# Fitting a minibinder to a WcbI family protein

A tyrosine stands on one helix of this target, with valine, isoleucine and leucine for neighbors. The target is a WcbI family polysaccharide biosynthesis putative acetyltransferase from Vibrio parahaemolyticus, possibly a single domain of it.

Target sequence: MKYAVLGNCQSGAISAMLDHLLPSWEKVPLIAVHLITKSNDEKMLDAISTVDVLVHQPISDSFGFFSIDALKCRFPHIKFISFPNIYFSGYFSSLMYLRKPKGGTLPGVVGDYHDKRVIEGYLKGSSVSEIMNDMKCPLECSNGLVLRSITQLKDRESSLDIKISKYIEDNYLKRQLFYSFNHPCNELLELVAREVCRLIGEPEIDKSFPREYLANFIFPIDASIKNELINP

Starting minibinder, 87 residues: DDDDDDDDEYDEVQKKIAKLVKKFLKIVEELIEDYDDDDDDDLEELADKILPVYVKFNNDIMELVPGMDVEFVDDDDDDDDDDDDFR

This is the structural model for those sequences.
Amino acid sequence: MKYAVLGNCQSGAISAMLDHLLPSWEKVPLIAVHLITKSNDEKMLDAISTVDVLVHQPISDSFGFFSIDALKCRFPHIKFISFPNIYFSGYFSSLMYLRKPKGGTLPGVVGDYHDKRVIEGYLKGSSVSEIMNDMKCPLECSNGLVLRSITQLKDRESSLDIKISKYIEDNYLKRQLFYSFNHPCNELLELVAREVCRLIGEPEIDKSFPREYLANFIFPIDASIKNELINP
Amino acid sequence: DDDDDDDDEYDEVQKKIAKLVKKFLKIVEELIEDYDDDDDDDLEELADKILPVYVKFNNDIMELVPGMDVEFVDDDDDDDDDDDDFR
């Protein structure tokens, strides 16, 4: 039996976990969907054609033949298992992307991440010193931001096989669940990977993983949430 | 519509941004080399030295985008989720 995982950076981490959780299955490696180009797209379609199970995030028609609707039409015999883009802004009220109109993000000095206070300060014509003073103020996450972020995830996952929004809502103040707004910890990634195993009928195995897969960038969480995690 | 011309402009800007990021990381590495992690006061002093460099280099990146059609995104969005982890 063969499987692949298709999506963003989270799909790579899920694939790495499934390699440990599904030792009797063959992993078919894929690159992240936004890295597929004319030079590698036929190779990726050929790879997808060989699997029994495709685990995937929502992938829109803007990705052409790699949209989920297109893949389901082209490969009707594959079992598709959907999971959401695991995205939560509630720890990082100042963290943001800058998106280009044609898609994709503009790089910053740390990955693609930008700080809202730096951007807004720049646009207002604030000096470096003024922006630095603003950034020294402790960040307080609003209940509105948390609610909005959870509601958006609930909406995105409503038609998907795997749902994770309730787990985040119940636990985000008990433990740190994210390293950035789109880099969940292994605890969250494991929920997805183990639900995949359940949906394909494989027995649960007790396995630890060699590292935190998405900890390559670790951003400070808002002070109000950090205080809640340590001691109210 | 002139999407091809816009793509060439973005490619050149991205090359300039990559050079700025390399310069930023080199400065941060040099600042970290002098850091003693056994002392919390040294960590706070290190942060005070890095912060102005961070702000300056982000402003330099913003100077490269004037007239580009760039959207601010501070909410979750499942359309395009580009991530440097895989580049």

All structures and binding effects here came from computation, not measurement. Every change was to the binder, and each variant was built on the running best, initially a design with no reliable placement on the target.

## The binder's helices, loops and strand

Val70Asp put a charge on a loop position whose contacts were unknown. The mutant was predicted to bind less avidly than the running best and was dropped. It had no trustworthy pose either, so contacts could not explain why.

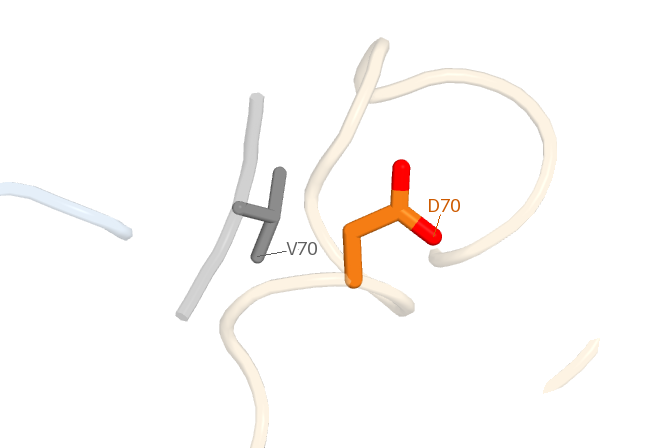
Val70Asp, with the old binder laid onto the new pose and no target residue near enough to draw; close-ups show old side chains gray, new ones orange and target residues blue. Here and below, any dashes link polar atoms that lie close in one sampled model; the discussion ignores those that don't recur across predictions.

Phe24Gln + Asp48Gln + Asn59Leu altered the first two helices, again without known partners. The predicted effect on binding was about nil. The placement stayed uncertain, and the changes were not kept.

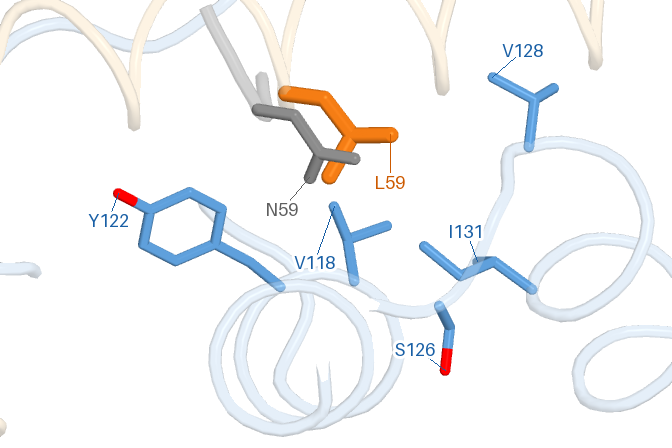
Asn59Leu with target residues Val118, Tyr122, Val128 and Ile131.

Val65Met + Asp76Leu changed the second helix and a loop. When the pair was modeled, the complex was destabilized. It was discarded, with no dependable contacts to implicate either change.

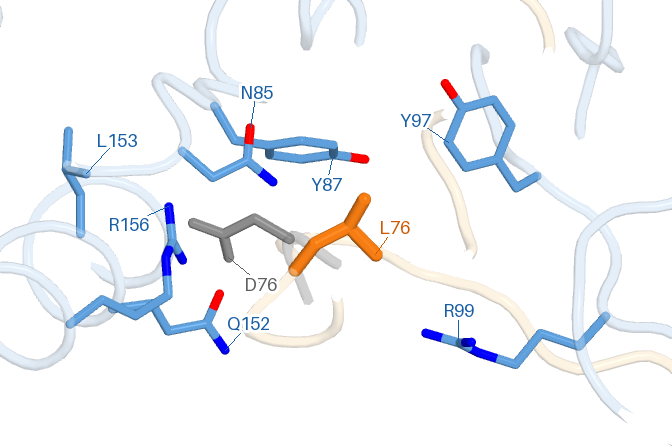
Asp76Leu with target residues Tyr87, Tyr97, Gln152 and Arg156.

Val70Asn + Asp75Glu + Asp85Phe covered two loop positions and the third helix. Predicted affinity stood below that of the running best, and the variant, still unplaced, was dropped. Both polar replacements for Val70 had now appeared in losing variants, though this one had company.

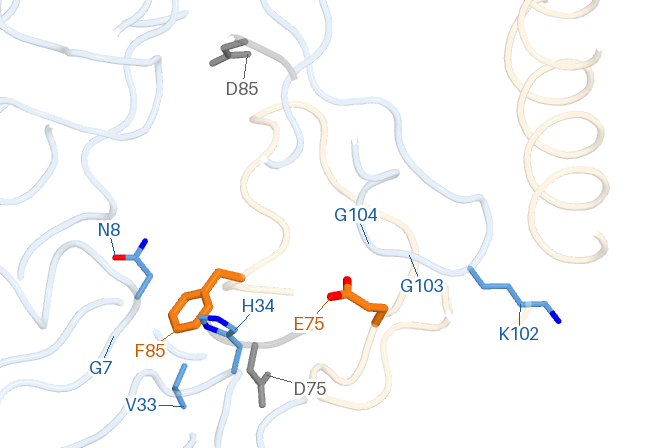
Asp85Phe and Asp75Glu, with the old binder laid onto the new pose, and target residues including Asn8, Val33 and His34.

Tyr10Phe + Asp81Tyr removed a hydroxyl from the first helix and added a ring to the third. This binder roughly matched the running best in predicted binding. No convincing pose emerged, and it was set aside.

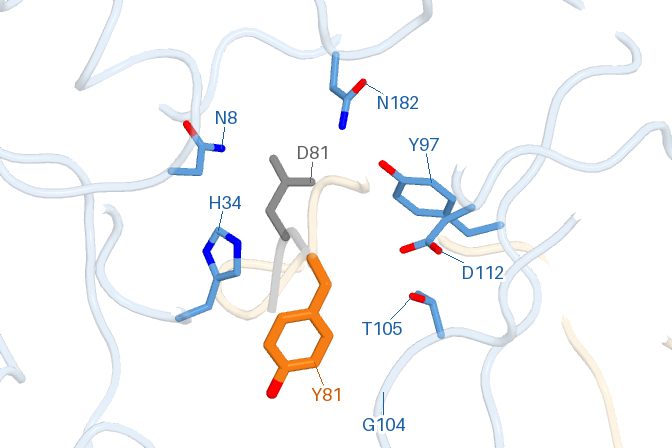
Asp81Tyr with target residues Asn8, His34, Tyr97 and Asn182.

Glu71Gln + Phe72Tyr made conservative changes to the strand. With them, computed binding held about steady. The interface remained undefined, and the starting design stayed the running best.

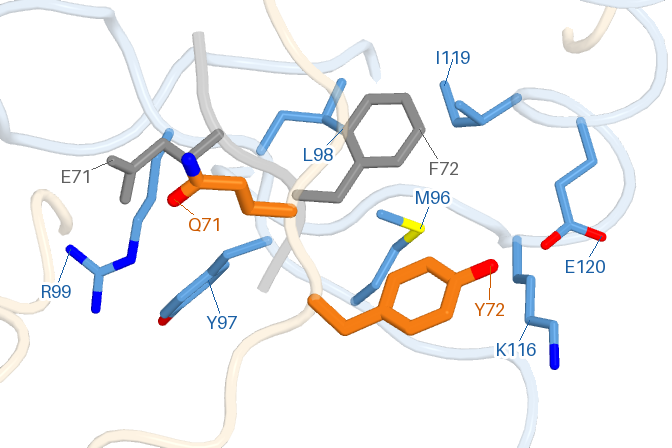
Phe72Tyr and Glu71Gln with target residues Met96, Tyr97, Leu98 and Arg99.

Val21Ala + Asp75Pro + Asp84Leu trimmed a first-helix side chain and removed two acids, none with established contacts. The mutant was expected to bind more avidly and became the running best.

A defined pose appeared. Ala21 met the target's Val109, Pro75 lay against its Tyr87, Tyr97 and Phe181, and Leu84 reached its Asn8, Val33 and Phe63. Nonpolar side chains probably suited these aromatic patches better than aspartates, which are costly to bury, but no change was tested alone.

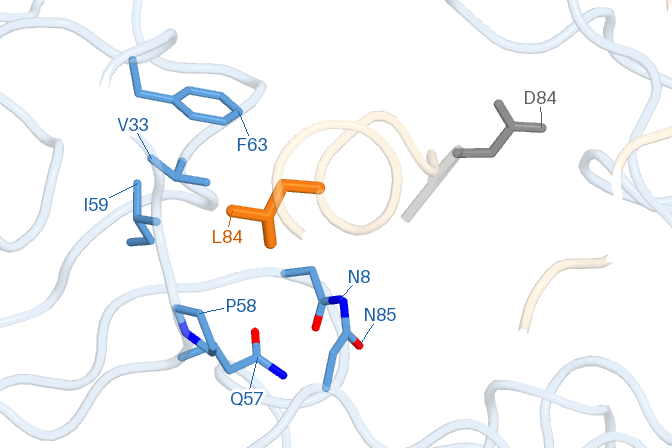
Asp84Leu, with the old binder laid onto the new pose, and target residues Asn8, Val33, Ile59 and Phe63.

## The target's Pro107 loop and Tyr122 helix

Gln14Arg + Pro66Phe changed a first-helix glutamine touching the target's Pro107 and a second-helix proline with no consistent partner. Predicted binding moved upward, and both were carried forward.

Arg14 kept Pro107 and hydrogen bonded to the backbone of the target's Thr105. Phe66 settled against the target's Ile119, Tyr122 and Leu123, while binder Asp7 gained a salt bridge to target Lys100. Either the longer polar reach or the covered hydrophobic patch could have helped.

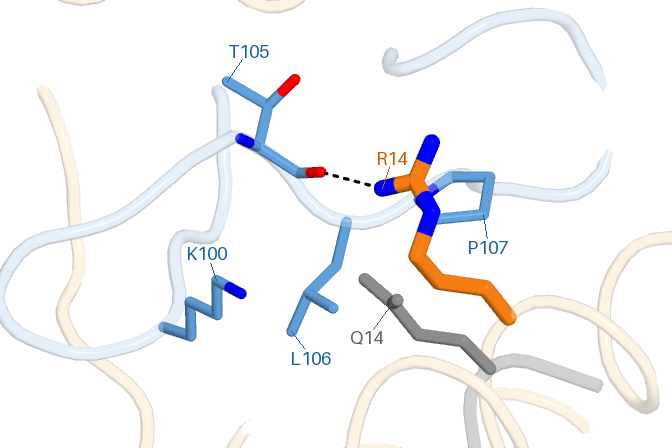
Gln14Arg with target residues Lys100, Thr105, Leu106 and Pro107.

## The target's aromatic patch at Phe181

Pro75Leu replaced the loop proline resting on the target's Tyr87, Tyr97 and Phe181. In the model, the complex was destabilized, so proline stayed.

Leu75 lay against the target's Leu145 and Arg148 instead. Other contacts shifted too, including loss of the Asp7 salt bridge. Since leucine is also nonpolar, proline's compact shape or its restraint of the loop probably mattered.

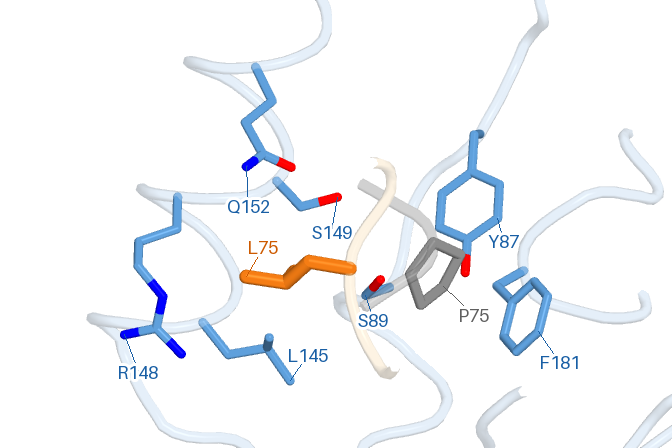
Pro75Leu with target residues Tyr87, Leu145, Arg148 and Phe181.

## The binder's second helix and nearby contacts

Met62Leu changed a second-helix residue touching the target's Ile119 and Tyr122. Computed affinity stood above that of the running best, and leucine was kept.

Leu62 retained both partners and added the target's Val118. Along the helix, Asp48 gained a salt bridge to target Lys136, and Leu51 met target Met135. A branched, less flexible side chain may have seated the helix better.

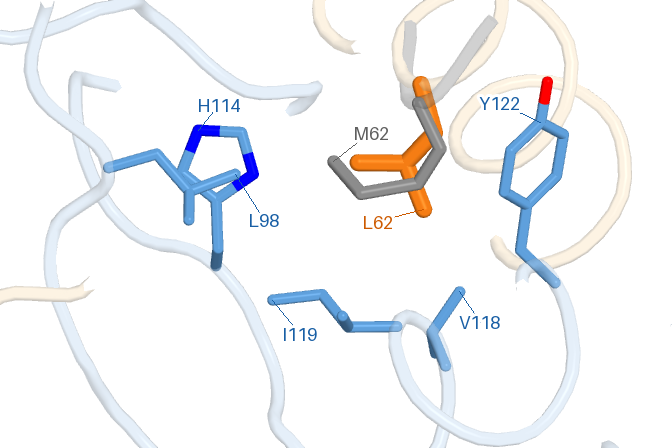
Met62Leu with target residues Val118, Ile119 and Tyr122.

Val55Ile + Asp83Lys changed a second-helix valine against the target's Val128 and Ile131, and a third-helix aspartate against its Tyr87. This binder was predicted to outbind the running best and replaced it.

Ile55 also reached the target's Met132 and Met135, plausibly filling more of that greasy surface. Lys83 made backbone hydrogen bonds to the target's Asn8 and Tyr87 and touched its Asn85 and Arg156. That put two positive charges close together, so the gain need not mean lysine was ideal.

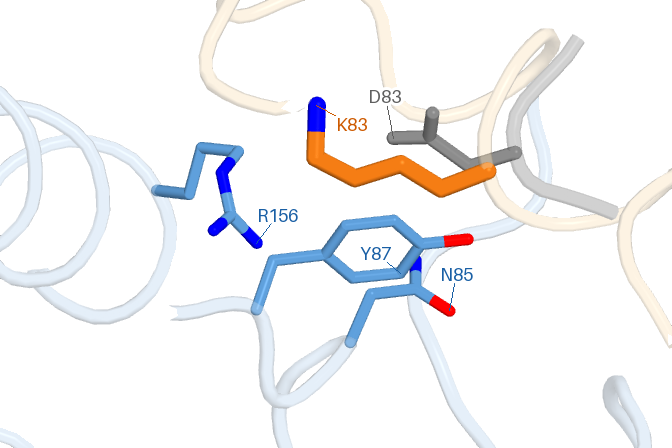
Asp83Lys with target residues Asn85, Tyr87 and Arg156.

Asp6Leu + Val65Ala replaced a first-helix aspartate touching the target's Lys100 and a second-helix valine against its Leu106. Predicted binding declined, and neither was kept.

Leu6 found no lasting partner, Ala65 only grazed the target's Leu98 and Leu106, and binder Phe66 lost target Ile119. Alanine may have been too small, although losing an acid beside a lysine could also have cost something.

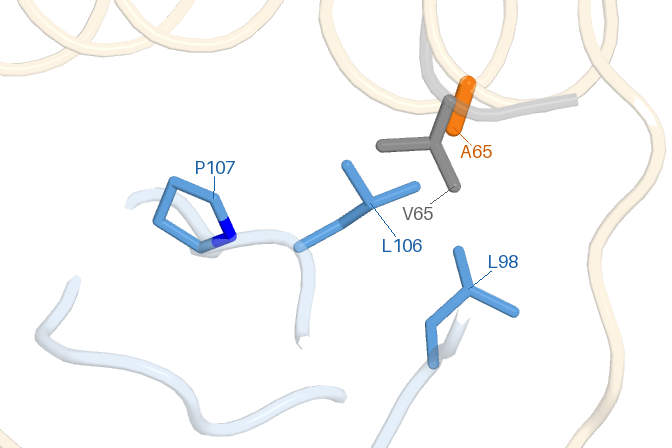
Val65Ala with target residues Leu98, Leu106 and Pro107.

## The binder's third helix and other contacts

Ile17Leu + Asp80Asn changed a first-helix residue on the target's Pro107 and a third-helix acid that touched its Pro58, hydrogen bonded to Asn85 and formed a salt bridge with Arg156. The mutant was predicted to bind about as well as the running best and was not adopted.

Asn80 gave up those partners and merely brushed the target's Tyr87. Leu17 added target Leu106, however, and binder Glu9 paired with target Lys100. Gains and losses may have canceled.

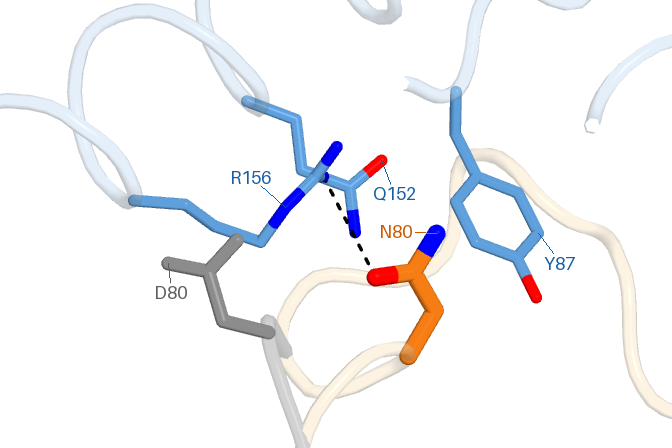
Asp80Asn with target residues Tyr87, Gln152 and Arg156.

Phe24Pro + Pro75Leu + Lys83Met replaced a first-helix ring on the target's Val109, the proline on its Phe181, and the lysine beside its Arg156. The predicted direction for binding was downward, and the variant was dropped.

Pro24 made no steady contact and may have disturbed its helix. Met83 removed the like-charge pairing, but the backbone hydrogen bonds went too. Leu75 touched the target's Tyr87 and Phe181 this time, yet had already fared worse alone, so any of the three could have contributed.

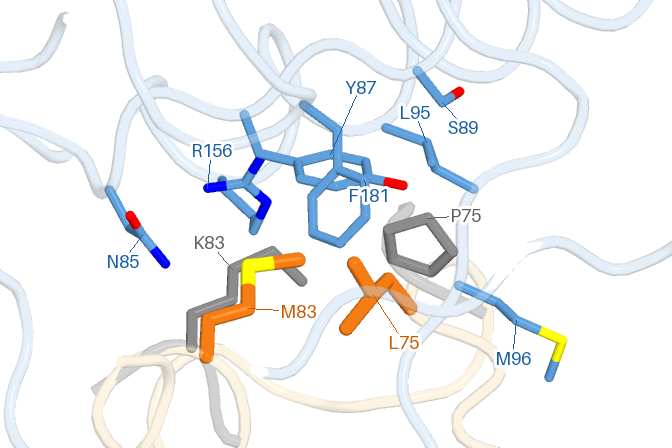
Lys83Met and Pro75Leu with target residues Asn85, Tyr87, Arg156 and Phe181.

Asp69Pro + Asp85Arg changed a loop acid against the target's Pro101 and a third-helix acid that skimmed its His34 and Gly103 to Thr105. When these were modeled, the complex was stabilized, and both were kept.

Pro69 stayed on Pro101, while Arg85 rested against the target's His34 and Phe63. Binder Tyr10 lost its hydrogen bond to target Thr105, but Asp7 paired with target Lys100 again. Proline may have stiffened the loop, and arginine's flat end suits aromatic rings; their shares could not be separated.

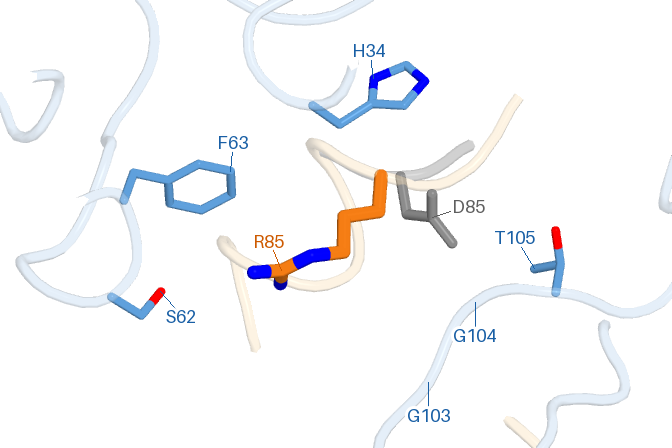
Asp85Arg with target residues His34, Ser62 and Phe63.

## What this target wants

That variant was the overall best, with a confidently modeled interface and far better predicted binding than the start.

Final sequence: DDDDDDDDEYDEVRKKIAKLAKKFLKIVEELIEDYDDDDDDDLEELADKILPVYIKFNNDILELVFGMPVEFVDPDDDDDDDKLRFR

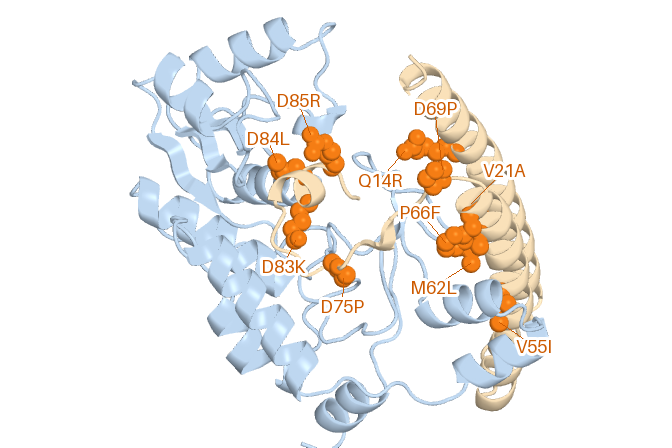
The whole final complex, target pale blue and binder pale orange, with side chains that differ from the start as orange spheres.

The predictions favored a hydrophobic second helix on the binder, with Ile55 against the target's Val128 to Met135, and Leu62 and Phe66 around its Ile119 and Tyr122. They also favored compact Pro75 on target Phe181, nonpolar Leu84 by target Val33 and Phe63, Pro69 on target Pro101, and long side chains at Arg14 and Arg85. Only Leu62 and Pro75 were supported by single changes.

In the final model, the binder's Glu71 and Val73 paired backbone to backbone with the target's Arg99 and Tyr97. Binder acids at 7, 48, 74 and 80 met the target's Lys100, Lys136, Arg148 and Arg156, though the one at 80 was lost in one variant without a clear predicted cost.

The predictions argued against leucine at binder position 75 and aspartate at 70. Less certainly, since other changes came with them, they discouraged shrinking Val65 or putting proline in place of Phe24.